User: The target is a toxin from the Cyanobacteriota/Melainabacteria group, and the binder is an antibody Fv, numbered sequentially along each chain.

Target: MSRLKFANTARKDLQQIHDFISEDNEVAAERVIDSLESRCRTLVDMPHVGRKRDELAPGLRSVTQGNYVILYISTASGVFIVRVLHSKMDIENIPLFDS

Starting binder: VH: QVQLVQSGAEVKKPGSSVKVSCKASGGTFTDSYVGWVRQAPGQGLEWVGSVDPNDGFTNYARKFQGRVTITADKSSNIAYMELTSLRFEDTAVYYCARSVIKYTADGIPYINEPGVVWGQGTTVTVSS VL: QSALTQPPSASGSPGQSVTISCTGTYNFTYLGRPVSWYQQHAGKVPKLMIFEVSKRPSGVPDRFSGSKSGNTASLTVSGLQAEDEADYYCSSSHVLILSWVFGGGTKLTVL

The two are predicted to dock like this:
């Protein structure tokens, strides 16, 4: 079983972040994606480090990396990354899970 | 050994659309991504987009977003690339290619053999 | 054009070694940001020669080798032969976002 898994919504968030930044700076876009991935990988070893966000969904937690908020769930099998959103977005009005 | 067989050459007018197919034979798209790469005459290889046949997840090169749609039908082992609003500069050979995905001991995916198998290419000519 | 930069051409005489560079915008890794290399003869489809920076697919001779240092990857062709005359592309791919980037290509001439 994978100990780190990304929802397709989170993968799409990463694609959109990359596309947005790369319009002006491909180097920065790639570095931001790498920093977000690295932050996600650290959660495997410390899955409870994130702020509890049960008001958004049961078991949801968040961490920040740069200008981004990573929303994830800690499970018995590992960590499930749900979304990666810009910190200025209104998270309460954004669909968090895939449909 | 998996082989990729693409649909035949196309001659199209500007503003029209083309849909190229890519069929896997001798195997399936299991644990694979399918990528589409084009090569204009005398030019290098240019990524168009890719699809994960397992769930249809896609990404497209920014240059093609809004004009390209890539799909895969896992049950038939056929992937498709459709390019709309064709321009003269879209004249190229379009290749599909299979990339092998593997997993670490901890279950983390990685691309093992990107573009290990290529289709024969489909020439698309955009001419008035 | 491309986030991966290659020299447009390279040359060598039979029996010599030639190294083709590929410089990215940041450091390569073996799994997260790997480098692959493709050979393409005129009029033919590309062929995977190196993956995961330095591994060879079955059937590729060991005179083709790959390496990296920081943000630069290298393809070395030793014991150069006439049939090695082709275009060579470096590439990097990303498993999460499905991106697949190619360098501009290097035309290798055997003198």
């Amino acid at each position: 079983m994978s100990r780190l898994k990304f929802a397709n919504t989170a993968r799409k968030d990463l694609q959109q972040i990359h596309d947005f930044i790369s319009e002006d700076n491909e180097v920065a876009a790639e570095r931001v994606i790498d920093s977000l991935e690295s932050r996600c990988r650290t959660l495997v070893d410390m899955p409870h480090v994130g702020r509890k966000r049960d008001e958004l969904a049961p078991g949801l937690r968040s961490v920040t990396q740069g200008n981004y908020v990573i929303l994830y769930i800690s499970t018995a099998s590992g960590v499930f990354i749900v979304r990666v959103l810009h910190s200025k977005m209104d998270i309460e009005n954004i669909p968090l899970f895939d449909s | 050994q998996v082989q990729l067989v693409q649909s035949g050459a196309e001659v199209k007018k500007p503003g029209s659309s083309v849909k190229v197919s890519c069929k896997a034979s001798g195997g399936t798209f299991t644990d694979s991504y399918v990528g589409w790469v084009r090569q204009a005459p005398g030019q290098g290889l240019e990524w168009v987009g890719s699809v994960d046949p397992n769930d249809g997840f896609t990404n497209y090169a920014r240059k093609f977003q809004g004009r390209v749609t890539i799909t895969a039908d896992k049950s038939s082992n056929i992937a498709y690339m459709e390019l709309t609003s064709l321009r003269f500069e879209d004249t190229a050979v379009y290749y599909c290619a299979r990339s092998v995905i593997k997993y670490t001991a901890d279950g983390i995916p990685y691309i093992n053999e990107p573009g290990v198998v290529w289709g024969q290419g489909t020439t698309v000519t955009v001419s008035s | 054009q491309s986030a991966l930069t290659q020299p447009p051409s390279a040359s060598g005489s039979p029996g010599q070694s030639v190294t083709i560079s590929c410089t990215g915008t940041y450091n390569f890794t073996y799994l997260g940001r790997p480098v692959s290399w493709y050979q393409q003869h005129a009029g033919k489809v590309p062929k995977l020669m190196i993956f995961e920076v330095s591994k060879r697919p079955s059937g590729v001779p060991d005179r083709f080798s790959g390496s990296k240092s920081g943000n630069t990857a290298s393809l070395t062709v030793s014991g150069l032969q006439a049939e090695d005359e082709a275009d060579y592309y470096c590439s990097s791919s990303h498993v999460l976002i499905l991106s697949w980037v190619f360098g501009g290509g290097t035309k290798l001439t055997v003198l």

Where is the site?

Model: It covers two helical stretches of the target, roughly N8 to E23 and E26 to V44, and the N-terminal segment with its short strand. All complexes here are computer models, so the outcomes drawn from them are predictions, not measurements.

User: What does heavy F57W do?

Model: Predicted binding is much weaker. In CDR-H2, tryptophan lies against target N8, R11, K12 and Q15, as phenylalanine does. However, light L96 and I97 lose their backbone hydrogen bonds to target R11 and Q15, suggesting that the larger ring unsettles CDR-L3.

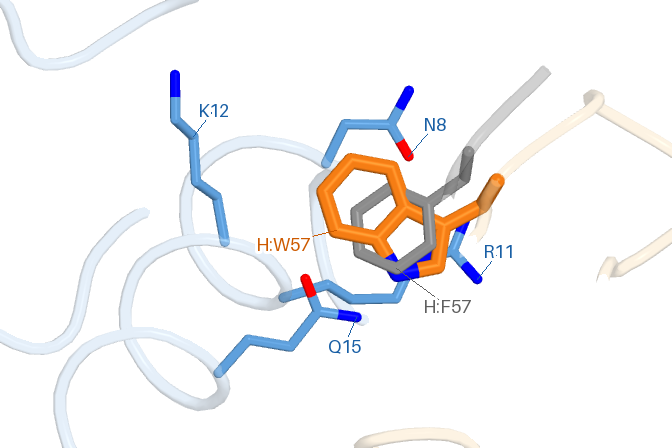
Heavy F57W beside target N8, R11, K12 and Q15, with the old side chain gray, the new one orange and the target blue. Here and below, any dashes link polar atoms that lie close in one sampled model; the discussion ignores those that don't recur across predictions.

User: And light L98I, in CDR-L3?

Model: It is expected to reduce affinity. Leucine only grazes target R11 and Q15, and isoleucine only R11. Light V95 loses its backbone hydrogen bond to target R11, a possible cost despite new contacts from the heavy chain.

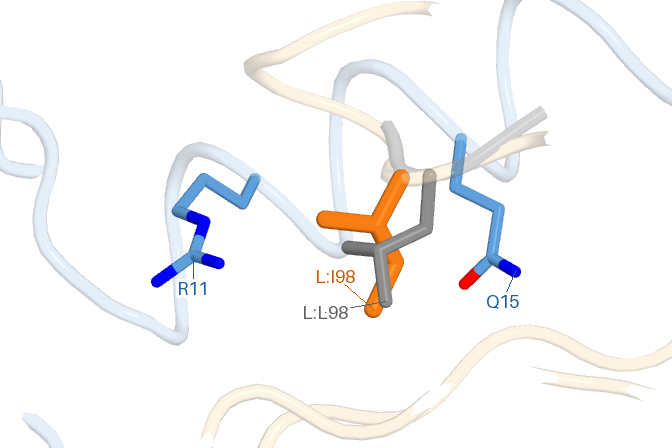
Light L98I with target R11 and Q15.

User: What about heavy D106Y with heavy I108V?

Model: Predicted binding is far weaker, and no reliable pose emerges. In the running best, these CDR-H3 residues make a backbone hydrogen bond with target R3 and brush target R41, respectively. The two swaps' effects cannot be separated.

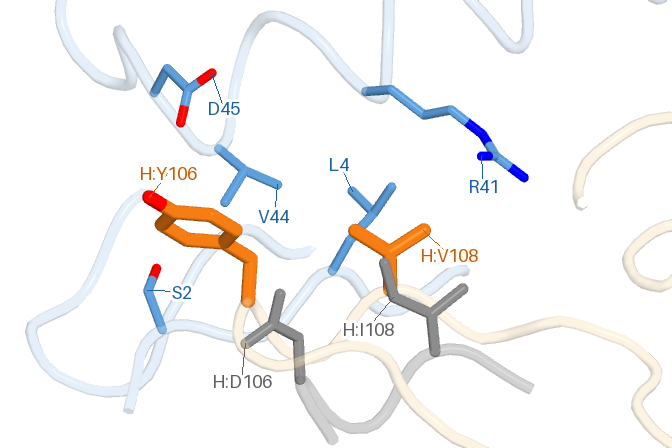
Heavy D106Y and I108V near target S2, L4, R41, V44 and D45.

User: How does light L98T fare?

Model: Predicted binding is weaker. Threonine skims target R11 and Q15 as leucine does, while heavy G107 loses its backbone hydrogen bond to target S2. The local contacts offer no clear explanation.

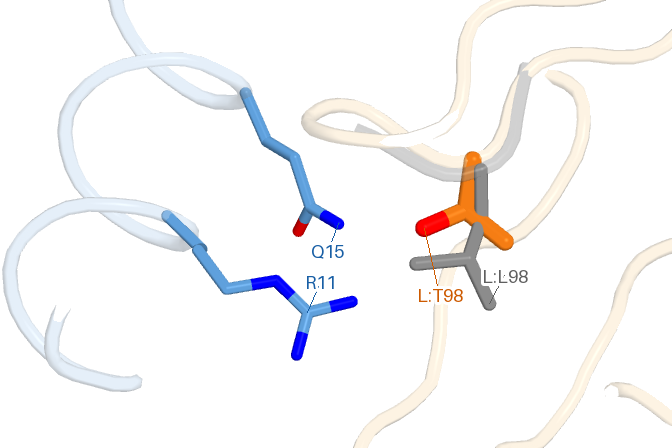
Light L98T alongside target R11 and Q15.

User: Suppose a step combines heavy D52A and F57E.

Model: That is expected to reduce affinity sharply, with no dependable pose. It removes an acid at the edge of target R11 and the ring covering target N8, R11, K12 and Q15. Either loss could matter.

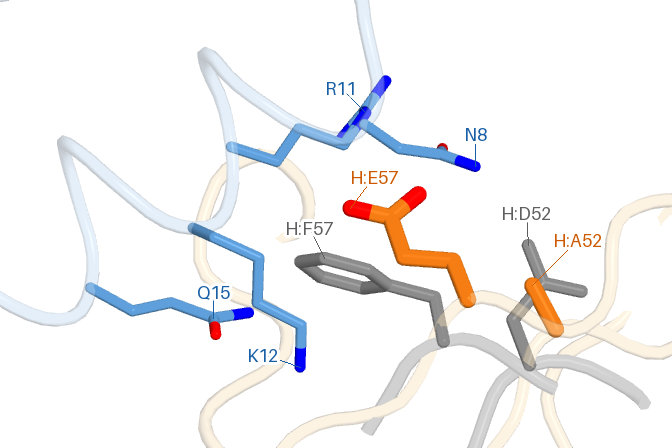
Heavy D52A and F57E near target N8, R11, K12 and Q15.

User: What happens with light L96R?

Model: Predicted binding is much weaker. Arginine keeps leucine's contacts with target F6, R11 and E37 and adds a salt bridge to E37, but its charge lands near target R41. Light V95 and I97 also lose backbone hydrogen bonds. Repulsion and a disturbed loop probably outweigh the new bridge.

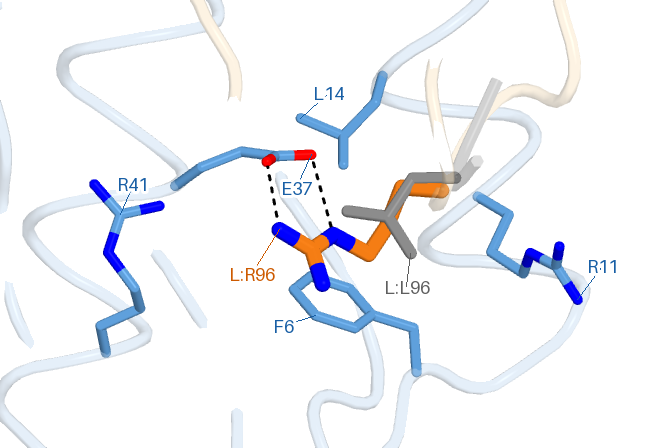
Light L96R among target F6, R11, L14, E37 and R41.

User: And heavy I108V with light R33L?

Model: The pair is expected to reduce affinity greatly. Heavy V108 rests on target L4, where isoleucine only brushed R41. In CDR-L1, leucine gives up arginine's hydrogen bond to the target E30 backbone and its salt bridge to D34. That loss is the likelier cause, though neither swap is tested alone.

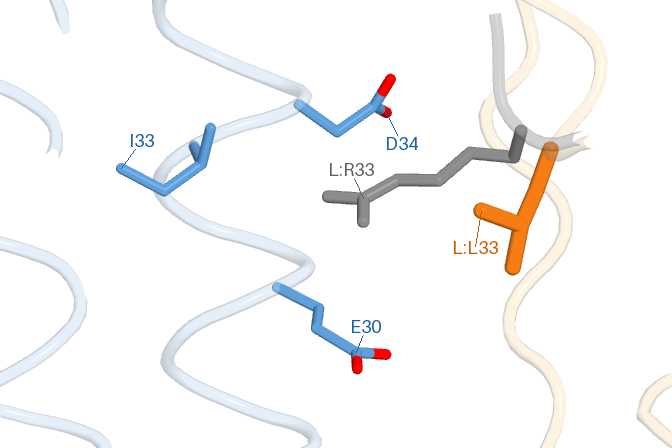
Light R33L with target E30, I33 and D34.

User: What comes of heavy F57D plus light L98P?

Model: Predicted binding is far weaker, and the pose becomes uncertain. Aspartate cannot offer the ring's broad packing over target R11 and K12, while proline restricts the CDR-L3 backbone near target R11 and Q15. Either or both could be responsible.

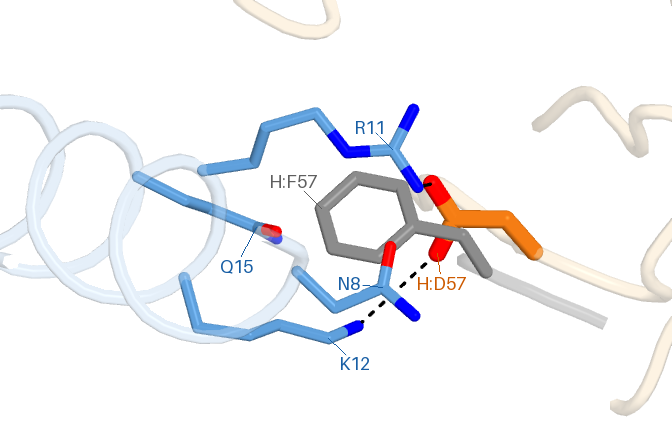
Heavy F57D near target N8, R11, K12 and Q15.

User: How about light Y26R, in CDR-L1?

Model: It is expected to reduce affinity. Tyrosine lies against target E30 and D34. Arginine keeps the E30 contact and forms a salt bridge with D34, but also presses against target R31, whose like charge may cancel the benefit.

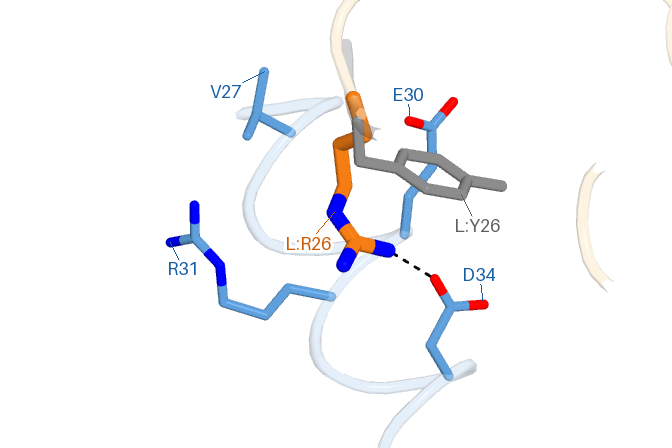
Light Y26R beside target V27, E30, R31 and D34.

User: What does heavy D106E change?

Model: Predicted binding is about the same, and the swap is not kept. The backbone hydrogen bond with target R3 gives way to a faint contact with S2, so that bond seems dispensable.

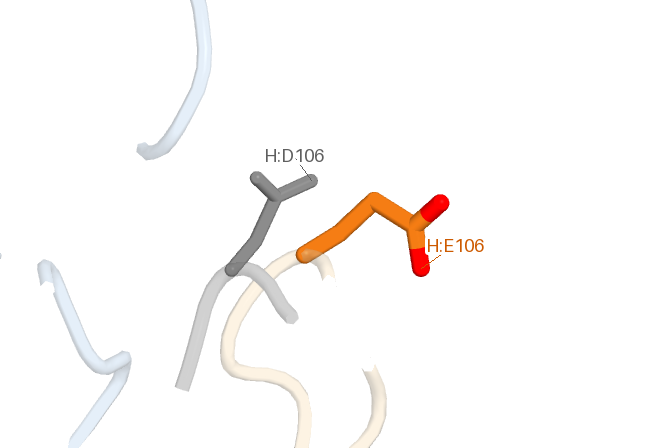
Heavy D106E, with the old binder laid onto the new pose and no target residue near enough to draw.

User: And heavy T58S, in CDR-H2?

Model: Predicted binding is weaker. Threonine's backbone hydrogen bond to target Q15 disappears, and serine only skims K12 and Q15. Heavy F57's packing and light I97's hydrogen bond to that glutamine go too, although heavy N59 gains a bond to it. Dropping the methyl group may loosen the loop.

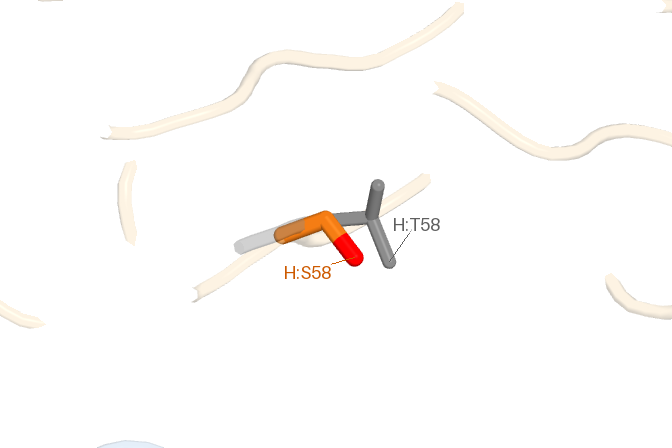
Heavy T58S, with no target residue close enough to show.

User: What if a step pairs light R33N and L96E?

Model: It is expected to reduce affinity severely, and no trustworthy pose results. Asparagine cannot keep arginine's salt bridge to target D34, and glutamate would put a negative charge where leucine meets target F6 and E37. Both are plausible causes.

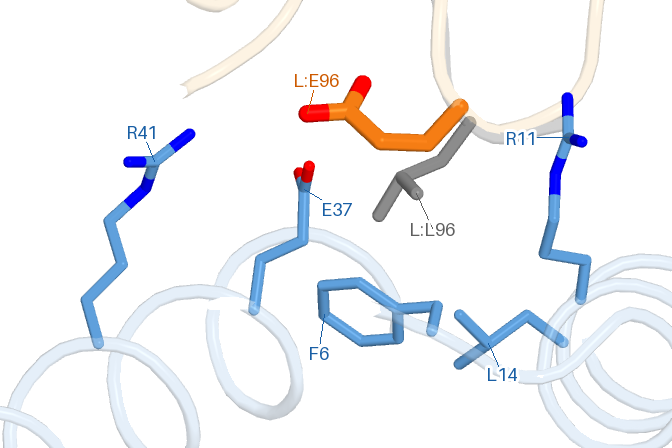
Light L96E, laid onto the earlier design's pose, with target F6, R11, L14, E37 and R41.

User: How do heavy N59Q and light R33K fare together?

Model: Predicted binding is weaker. Glutamine adds a hydrogen bond to the existing contact with target Q15. Lysine forms a salt bridge with target E30, but lacks arginine's bonds to the E30 backbone and D34. Heavy G107 and light I97 lose backbone hydrogen bonds as well. Arginine's forked tip may suit this spot better, but the step does not isolate it.

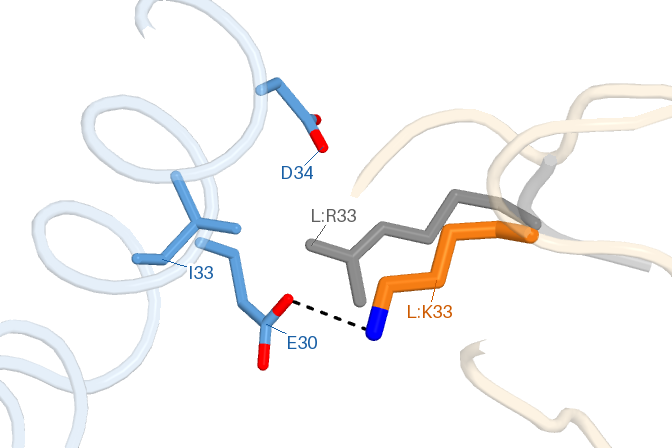
Light R33K near target E30, I33 and D34.

User: What about light T29S with light I97L?

Model: Predicted binding is stronger, and both swaps enter the running best. Light position 29 has no lasting target contact either way. Light L97 keeps isoleucine's packing against target L14, Q15 and H18 and its backbone hydrogen bond to Q15. Elsewhere, heavy I108 settles on target L4, and heavy G107 loses its bond to S2. Leucine may fit the helix better, but the contacts do not show which swap helps.

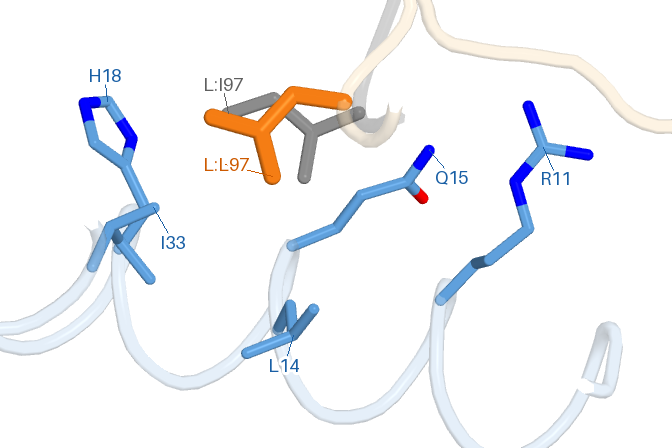
Light I97L among target R11, L14, Q15, H18 and I33.

User: On that design, what does heavy F57R do?

Model: It is expected to reduce affinity greatly. Arginine hydrogen-bonds to target Q15, but loses the ring's packing on N8 and K12 and sets a positive charge against R11. Light V95, L96 and L97 all lose backbone hydrogen bonds. As with tryptophan, a change here seems to disturb CDR-L3.

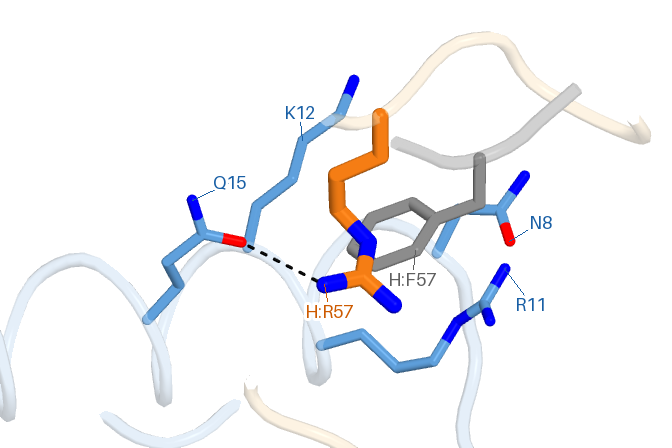
Heavy F57R beside target N8, R11, K12 and Q15.

User: And light L96Y?

Model: This swap is expected to enhance affinity and joins the running best. Tyrosine keeps leucine's packing on target F6 and E37 and its backbone hydrogen bond to R11. An uncharged ring plausibly fills this space better, without repelling target R41.

The heavy chain's contacts shift too. Heavy D52 packs against target R11, and heavy D55 gains a salt bridge to R11 and a backbone hydrogen bond to N8. Heavy Y33 and T58 lose their hydrogen bonds, and heavy F57 its packing on target N8.

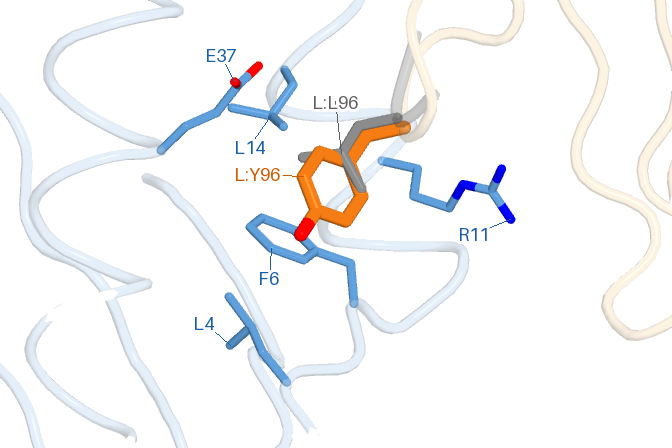
Light L96Y among target L4, F6, R11, L14 and E37.

User: What does light L98I do in this background?

Model: Predicted binding is essentially unchanged, and leucine stays. Both side chains just graze target R11. Light V95 again loses its bond to that arginine, but this time heavy Y33 regains one, which may compensate.

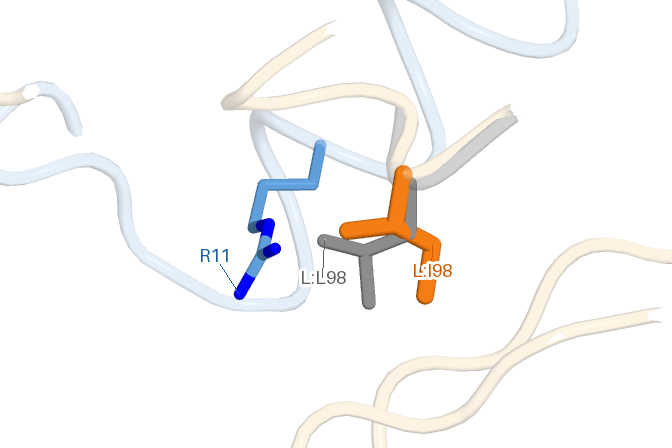
Light L98I next to target R11.

User: And heavy T58Q?

Model: It is expected to leave affinity about the same and is not kept. Both residues only brush target Q15. Unlike in the serine step, threonine here has no hydrogen bond to lose, which may explain the tolerance.

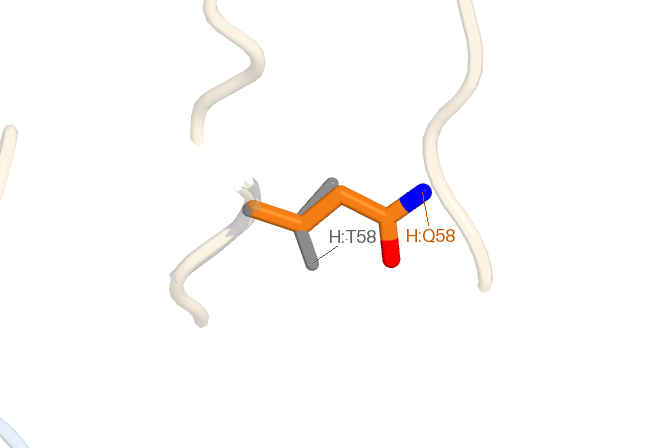
Heavy T58Q, with no target residue within drawing range.

User: Which design comes out best overall?

Model: The one carrying light T29S, L96Y and I97L. Its predicted binding is much stronger than the start's, and its interface is modelled with confidence.

Final binder: VH: QVQLVQSGAEVKKPGSSVKVSCKASGGTFTDSYVGWVRQAPGQGLEWVGSVDPNDGFTNYARKFQGRVTITADKSSNIAYMELTSLRFEDTAVYYCARSVIKYTADGIPYINEPGVVWGQGTTVTVSS VL: QSALTQPPSASGSPGQSVTISCTGTYNFSYLGRPVSWYQQHAGKVPKLMIFEVSKRPSGVPDRFSGSKSGNTASLTVSGLQAEDEADYYCSSSHVYLLSWVFGGGTKLTVL

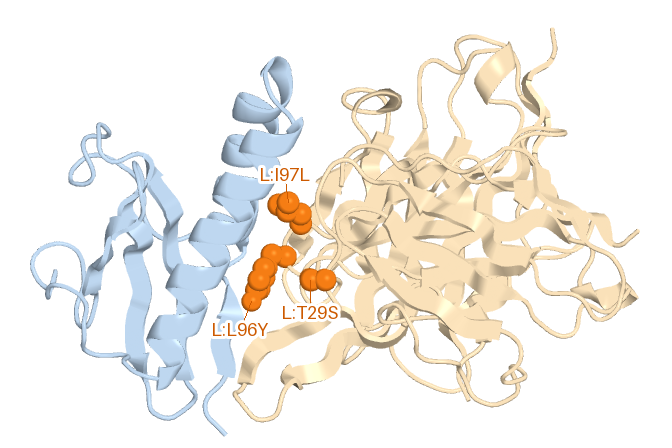
The whole final complex, with the target pale blue, the binder pale orange and the side chains that differ from the start as orange spheres.

User: So what does this target want from a binder?

Model: The predictions favor surrounding target R11, with acids at heavy 52 and 55, phenylalanine at heavy 57, and backbone hydrogen bonds from light 95 and 96. They favor tyrosine at light 96 against target F6 and E37, and a nonpolar side chain at light 97 against target L14, Q15 and H18. Leucine's advantage there is seen only together with light T29S.

Along the target's acidic stretch of E30, D34 and E37, the favored design keeps light Y26, R33 and H94, although the arginine is only ever replaced in paired swaps. Heavy CDR-H3 adds packing on target R3, L4 and R41.

The predictions argue against positive charges beside target R11, R31 or R41, even when they bring a new bond. They also disfavor a bulkier ring at heavy 57, serine at heavy 58 and threonine at light 98. Heavy E106 and Q58 are tolerated without predicted gain, and the effect of light I98 depends on the background.